Client: How does a minibinder grip a site where oily helical surfaces are interspersed with charged and polar side chains? The target is an HTH marR-type domain-containing protein from Bacillales.

Target sequence: MHLLCKEMNTAFEAQLKTSFTKVEILYHIHHRQELSQLELQHLLVLDGAAVTRHLKRLEEEGLIIRGKKEQDKRVTYIRLTESGIRELQVLSEQRQAFQDKLLREFADEEIVSLTNVLQRMSTNVKNM

Starting binder: PTPEERAAARFAQLLDEFERRLAEATLNAQMYAVNERYIRLADESPDLSPAQKALLRLIMVGLGSIAQLRFWDRIFDGN

Backbone model:
Amino acid sequence: MHLLCKEMNTAFEAQLKTSFTKVEILYHIHHRQELSQLELQHLLVLDGAAVTRHLKRLEEEGLIIRGKKEQDKRVTYIRLTESGIRELQVLSEQRQAFQDKLLREFADEEIVSLTNVLQRMSTNVKNM
Amino acid sequence: PTPEERAAARFAQLLDEFERRLAEATLNAQMYAVNERYIRLADESPDLSPAQKALLRLIMVGLGSIAQLRFWDRIFDGN
């Protein structure tokens, strides 16, 4: 069964040539400027082995660095490199372009109105 | 309860759960899974009439797709 959300996700990954896991890792590290591996595991709801594999790939691509802080050498911290920040910026621009194509010929107000109509229909049915 | 009452309750239950789980999602995989699961549950519900299934599908596909766009806005733009 095809649904719009599935088609949107598939087209997004194909057009941007990335996975959402990669995007989410870069986003969370960037938003927090620095992040422990354990914190990232919790945010992504992934086990340590899965996160380690993703981080290894990103480190090999030059997008992150991993290190220890002097005051707590038992904890691995992760930061974006300059290339990692640029990659996230490129991905953000590509996402905006994708969204502009998807919503071509629709005003933002039309999307708000559609949402409102659907929510009102939902409310009416629930109150029957 | 009558069959009509069971159908109305099921319809409302599915919508409430769907909207709640969309709002709770913090990962793209969670957002996608909620969309896929609840549209399928609606289609396959034995208590719902064909008209109720069609309406529920319309509402869920619409709201779920819009929520997906807004989720991407939050992740990329910080909104």

Consultant: It has to cover the nonpolar surface without leaving buried polar groups short of partners. All structures and binding effects here are model predictions, and experiments might show otherwise.

Client: Take L69Q with W72V, in the binder's third helix. L69 touches target M8 and L103, while W72 lies against target M8, N9, F12, F20 and F98.

Consultant: Predicted binding is greatly reduced, and no reliable pose emerges. Adding an amide and removing a large ring probably undermines hydrophobic packing, though the two effects cannot be separated. The start remains the running best.

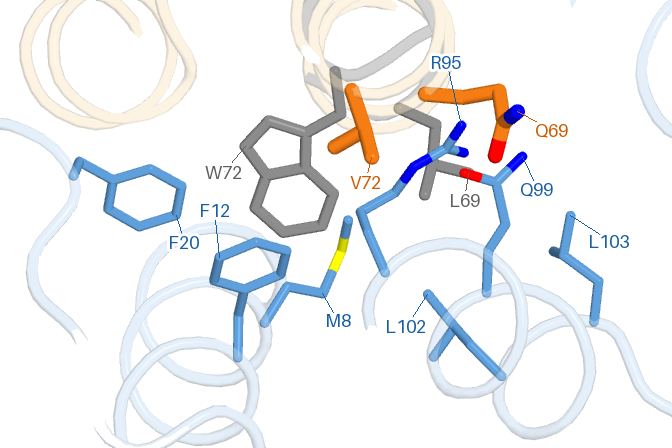
W72V and L69Q overlaid on the earlier pose near target M8, F12 and F20, with old side chains gray, new ones orange and target residues blue. Throughout, dashed lines are the polar contacts of just the one model drawn; the discussion ignores those that don't recur across predictions.

Client: What about L69T with D77Y? Binder D77 forms a salt bridge with target R95.

Consultant: This variant ranks lower, and its placement is uncertain. Threonine may fall short of target M8 and L103, and tyrosine cannot supply the missing charge.

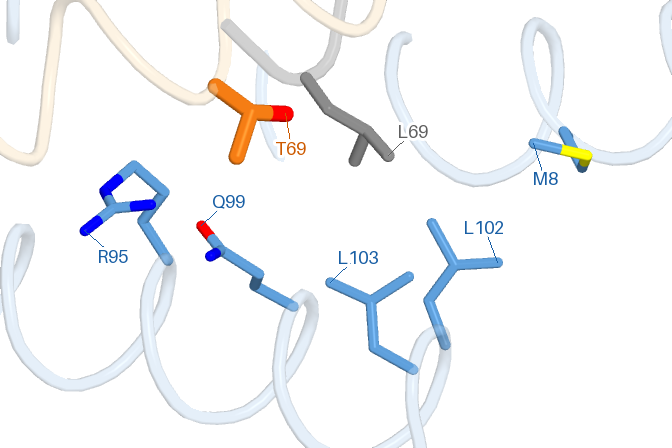
L69T beside target M8, L102 and L103.

Client: And L27S with S65V? Binder loop residue L27 touches target L44 and V45; S65, in helix 3, touches target L4.

Consultant: Predicted binding is essentially unchanged, so neither is kept. Serine loses target V45 but hydrogen-bonds to the L44 backbone, while valine adds target M8. Gains and losses may cancel.

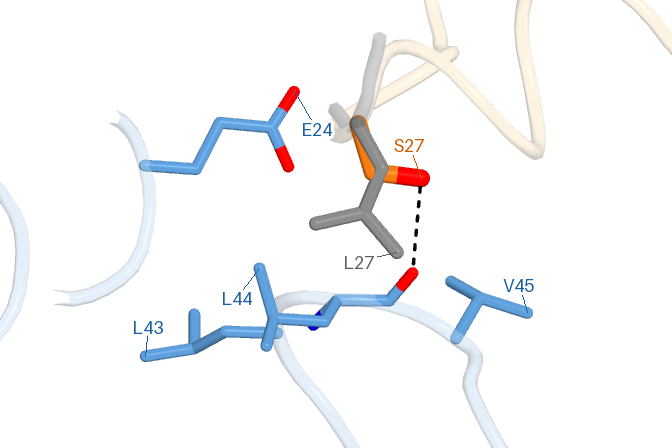
L27S beside target L43, L44 and V45.

Client: Suppose L69S comes with R57M, whose arginine only grazes target M1 and H2.

Consultant: Predicted affinity falls, with no dependable pose. All three polar replacements of binder L69 accompany losses, suggesting a need for nonpolar bulk near target M8, although none is tested alone.

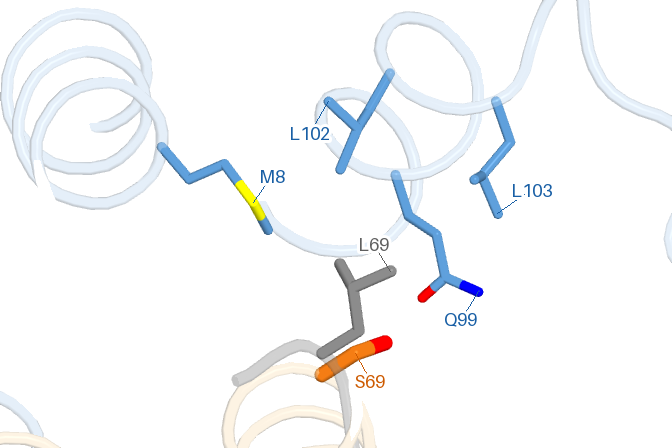
L69S near target M8, Q99 and L103.

Client: How about I39E with G62I? I39, in binder helix 2, rests on target L3; G62, in helix 3, just reaches target L118.

Consultant: The modelled interaction gets weaker, and the geometry is unresolved. Glutamate may put charge against a leucine, or isoleucine may crowd a space that glycine fits.

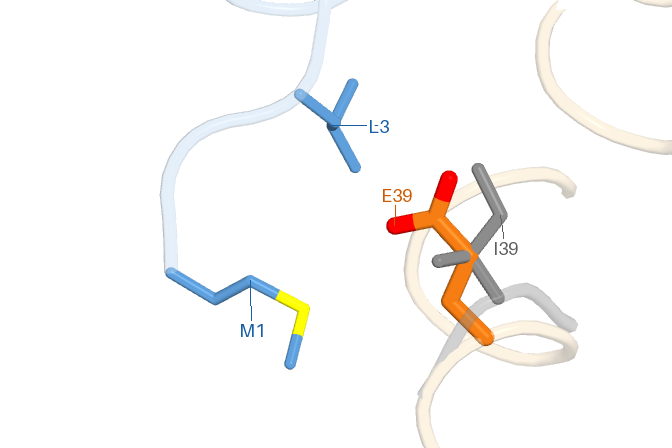
I39E overlaid on the earlier pose beside target M1 and L3.

Client: What of N28W with S65E? Binder N28 hydrogen-bonds to target N9, touches F20 and has a backbone hydrogen bond with E24. Binder S65 meets target L4.

Consultant: Predicted binding is reduced, without a trustworthy pose. Tryptophan could disrupt a compact polar contact, and glutamate could be costly to bury beside target L4.

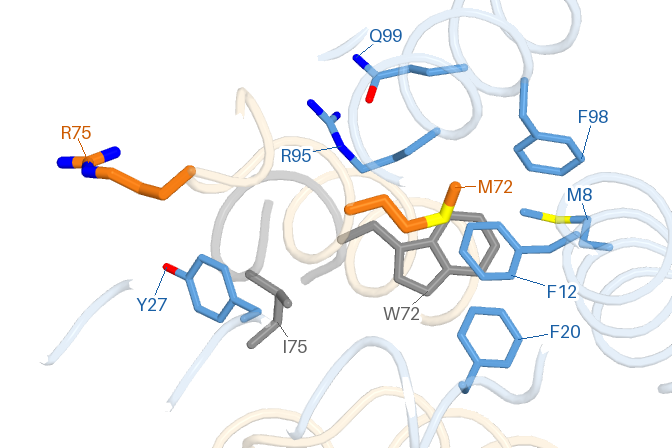
W72M and I75R near target M8, F12, F20 and Y27.

Client: Then L27T with Y32I?

Consultant: Two variants need to be taken in order before that one, since W72M with I75R precedes the N28W variant. Binder W72 sits among target M8, F12, F20 and F98, and binder I75 touches target Y27. Against the start, this pair ranks lower and has no reliable pose. Lost ring surface or the added charge might be responsible. N28W with S65E follows it, and as that also ranks lower, the start stays in place.

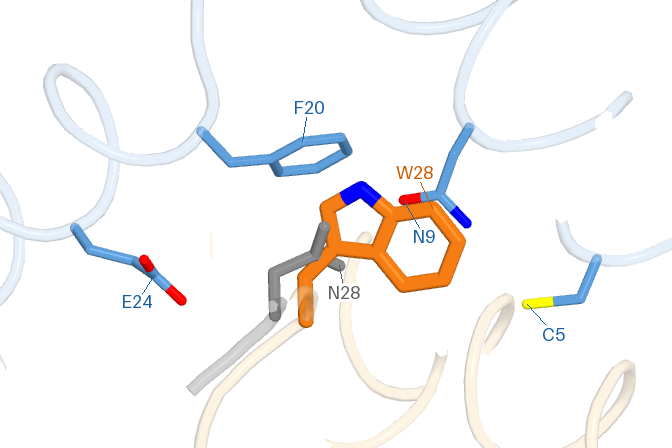
N28W overlaid on the earlier pose near target N9, F20 and E24.

Client: So, L27T with Y32I: binder L27 touches target L44 and V45, and Y32, in helix 2, touches target K6.

Consultant: Predicted affinity rises sharply, making this the running best. Threonine keeps target L44, isoleucine meets target N9, and binder E36 gains a salt bridge to target K6. A smaller side chain at 32 may let the helix settle better, but either mutation could contribute.

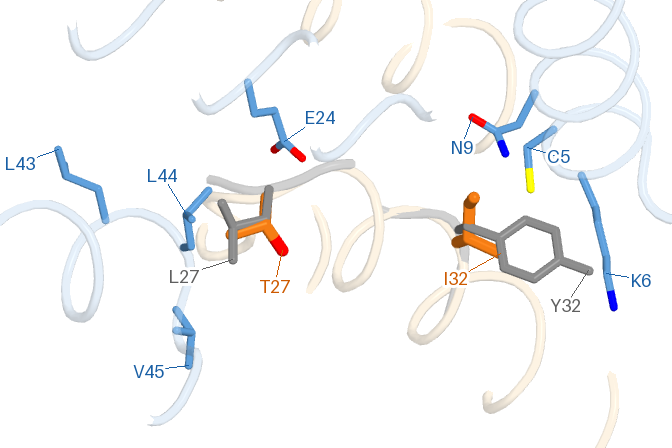
L27T and Y32I with target K6, N9, L44 and V45.

Client: What do V61N and I75L do in helix 3? V61 brushes target L4; I75 touches target F20 and has a backbone hydrogen bond with H31.

Consultant: Predicted binding is improved, and both carry forward. Asparagine hydrogen-bonds to the backbone of target H2 and L4 and touches L3. Leucine keeps the old contacts and adds target E24 and Y27. Both backbone pairing and broader packing plausibly help.

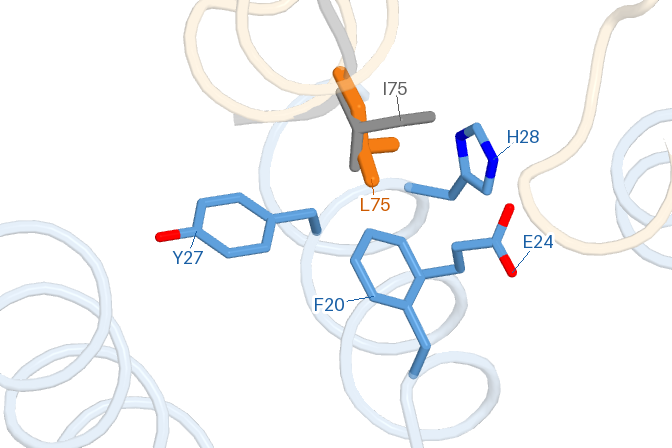
I75L beside target F20, E24 and Y27.

Client: Consider E36Q with F76D. Binder E36 touches target L3 and pairs with K6; binder F76 contacts target F12, F20, Y27 and R95.

Consultant: The variant ranks about level and is not kept. Glutamine retains L3 without the salt bridge. Aspartate hydrogen-bonds to target Y27 and S92 and pairs with R95, perhaps compensating for the lost ring.

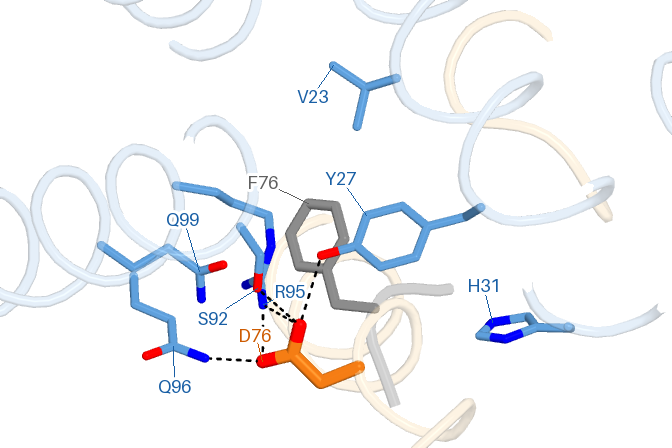
F76D among target Y27, S92 and R95.

Client: And S65V with F71Y? Binder S65 now touches target L4 and hydrogen-bonds to the C5 backbone; binder F71 skims target F20 and E24.

Consultant: The modelled interaction gets stronger, and both join the running best. Valine nestles against target L4, C5 and M8, while tyrosine hydrogen-bonds to E24. The earlier neutral S65V variant hints that the hydroxyl matters, but its background and partner mutation differ.

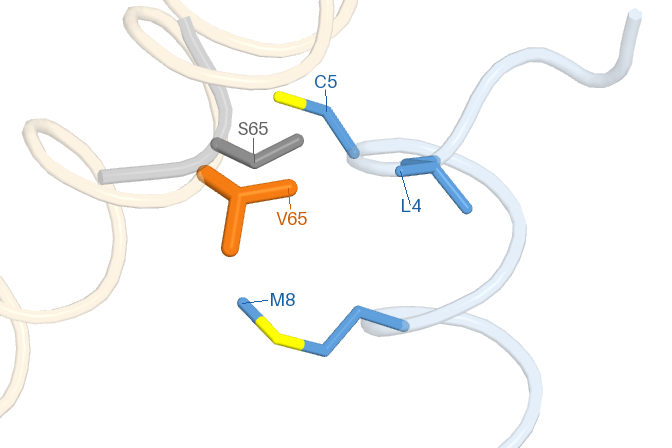
S65V beside target L4, C5 and M8.

Client: What about N28Y with F76M? Binder N28 still hydrogen-bonds to target N9, and binder F76 contacts target F12, F20, V23, Y27 and R95.

Consultant: Predicted affinity falls steeply. Tyrosine touches N9 without that hydrogen bond. Methionine loses F12, F20 and V23, despite a new backbone hydrogen bond with target H31. Since aspartate is tolerated at 76, the likely trouble is bulk at 28, methionine's lack of compensating side-chain bonds, or both.

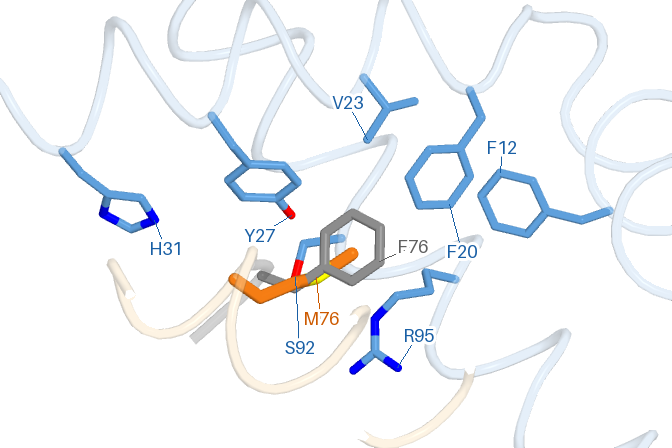
F76M with target F12, F20, Y27 and R95.

Client: How do I59Y and N61Y fare? Binder I59 rests on target M121, while binder N61 bonds to the backbone of target H2 and L4.

Consultant: They rank lower. Binder Y59 shifts to target L118, which binder L63 loses, and Y61 keeps only the H2 hydrogen bond. The rings may be too large for the earlier fit.

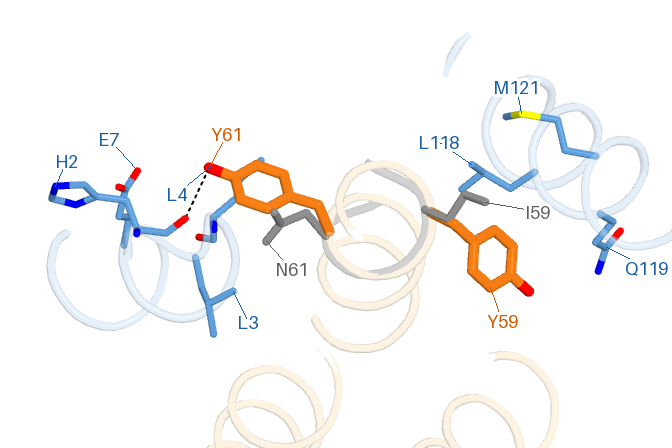
N61Y and I59Y near target H2, L4, L118 and M121.

Client: Suppose E36Q comes with R70M. Binder E36 now touches target L3, and binder R70 scarcely reaches target T115.

Consultant: Predicted binding is about the same. Glutamine keeps L3 and methionine finds no lasting partner, so neither charge appears important. The running best stands.

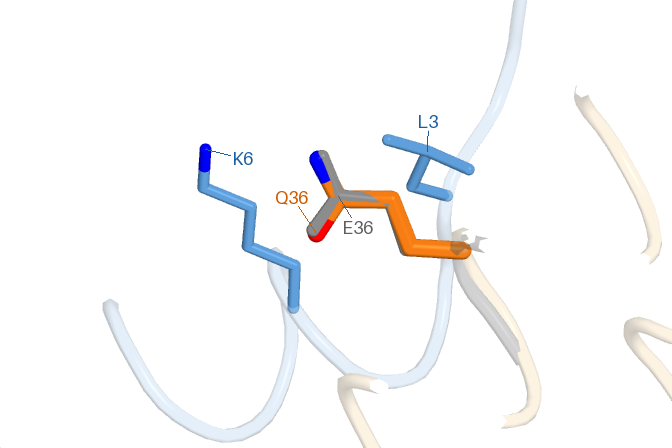
E36Q beside target L3 and K6.

Client: And F76D with D77E? The binder's ring lies between target F12, Y27 and R95, and its D77 pairs with that arginine.

Consultant: Predicted affinity holds steady, and neither is adopted. Binder D76 takes over the R95 salt bridge and hydrogen-bonds to target Y27, S92 and Q96, while E77 merely grazes target H31. Polar bonds again seem to substitute for packing.

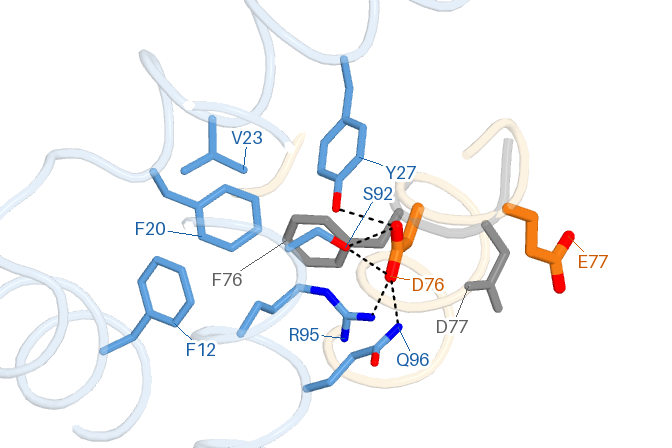
F76D and D77E near target Y27, S92, R95 and Q96.

Client: What about T2S with W72M? Binder T2 has no stable contact; binder W72 touches target M8, F12, F20 and F98.

Consultant: Predicted binding is effectively unchanged, so the running best stays. Serine makes no lasting contact either, and methionine retains F12 and F20. A flexible hydrophobe apparently suffices here. That casts suspicion on I75R in the earlier pairing, though the present interface may simply be more forgiving.

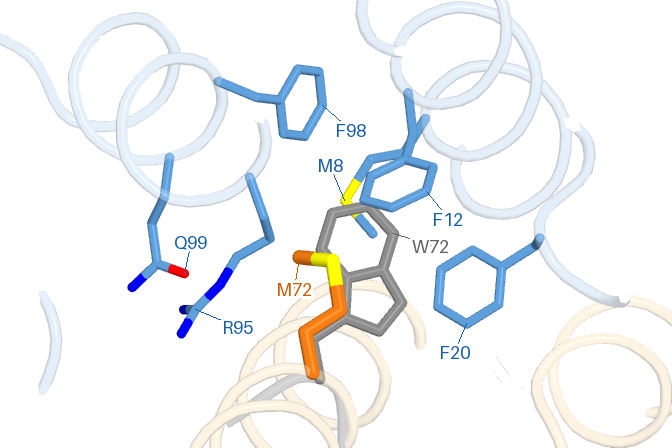
W72M among target M8, F12, F20 and F98.

Client: Take Q68A with G78Q. Binder Q68 touches target C5 and M8 and hydrogen-bonds to the C5 backbone; G78, in the binder's tail, brushes target H31.

Consultant: The modelled interaction gets weaker. Alanine hardly reaches M8, and the new glutamine still only brushes H31. Truncating position 68 probably leaves a gap.

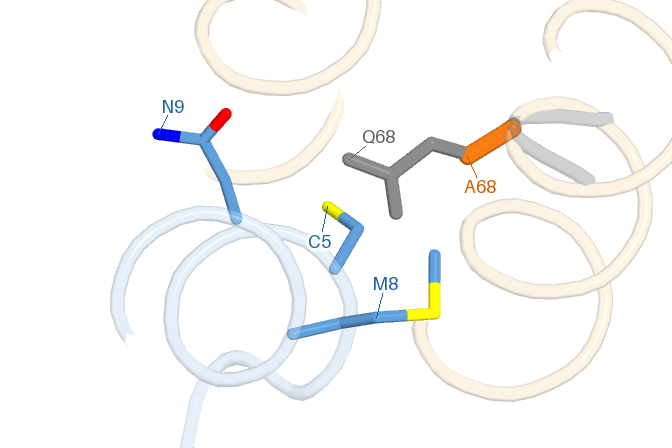
Q68A beside target C5, M8 and N9.

Client: What if that same glutamine changes by Q68M, alongside F11M? F11, in binder helix 1, touches target V125.

Consultant: Predicted affinity rises, and both are kept. Binder M68 covers target C5 and M8 without the hydrogen bond, suggesting that filling the space matters more. Binder M11 retains V125, while binder A8 and L15 gain target M128 and V125, respectively. Either methionine could be responsible.

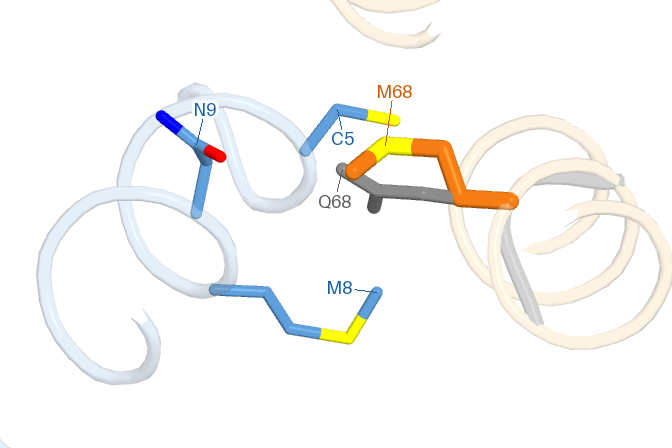
Q68M beside target C5, M8 and N9.

Client: And D16W with R40W? Binder D16 forms a salt bridge with target K126; binder R40 lightly touches target M1 and L3.

Consultant: The variant ranks about the same and is not kept. W16 lies against the lysine, perhaps trading charge pairing for packing, and W40 has no consistent contact.

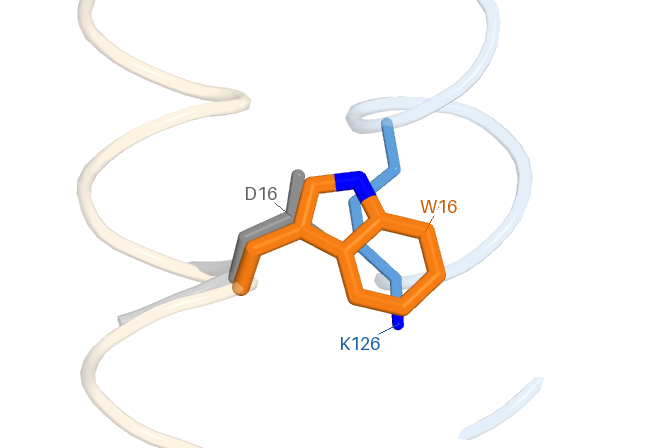
D16W beside target K126.

Client: Which design ranks highest overall?

Consultant: The one carrying F11M, L27T, Y32I, V61N, S65V, Q68M, F71Y and I75L, with predicted binding greatly improved over the start. Its sequence is: PTPEERAAARMAQLLDEFERRLAEATTNAQMIAVNERYIRLADESPDLSPAQKALLRLIMNGLGVIAMLRYWDRLFDGN

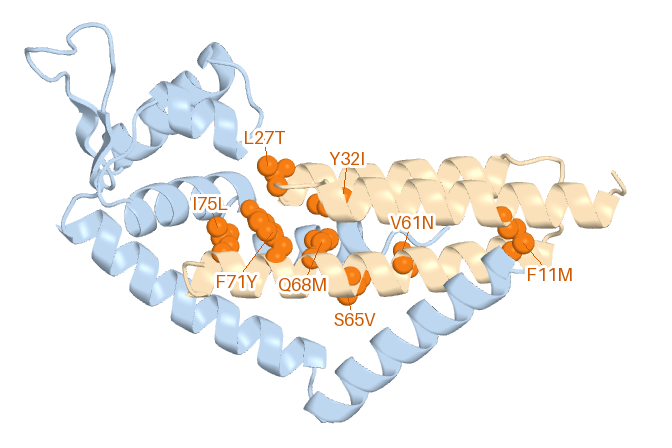
The whole final complex, with the target pale blue, the binder pale orange and side chains that differ from the start as orange spheres.

Client: What does this target want from a binder?

Consultant: The predictions favor a nonpolar face on helix 3: binder V65, M68 and L69 around target M8, a sizeable hydrophobe at 72 against target F12 and F20, and leucine at 75 by target Y27. Binder I32 and I39 cover the target's N-terminal stretch, T27 meets target L44, and M11 and L15 meet target V125.

Around that face, they favor well-placed polar groups: binder N28 for target N9, N61 for the target backbone at H2 and L4, and Y71 for target E24, with acidic residues near target R95 and K126. Position 76 accepts either phenylalanine's packing or aspartate's polar bonds.

Because the mutations come in pairs, the warnings are inferences: avoid polar residues at 69, large rings at 28, 59 and 61, bulk at 62, truncation at 68, and charge at 39, 65 or 75.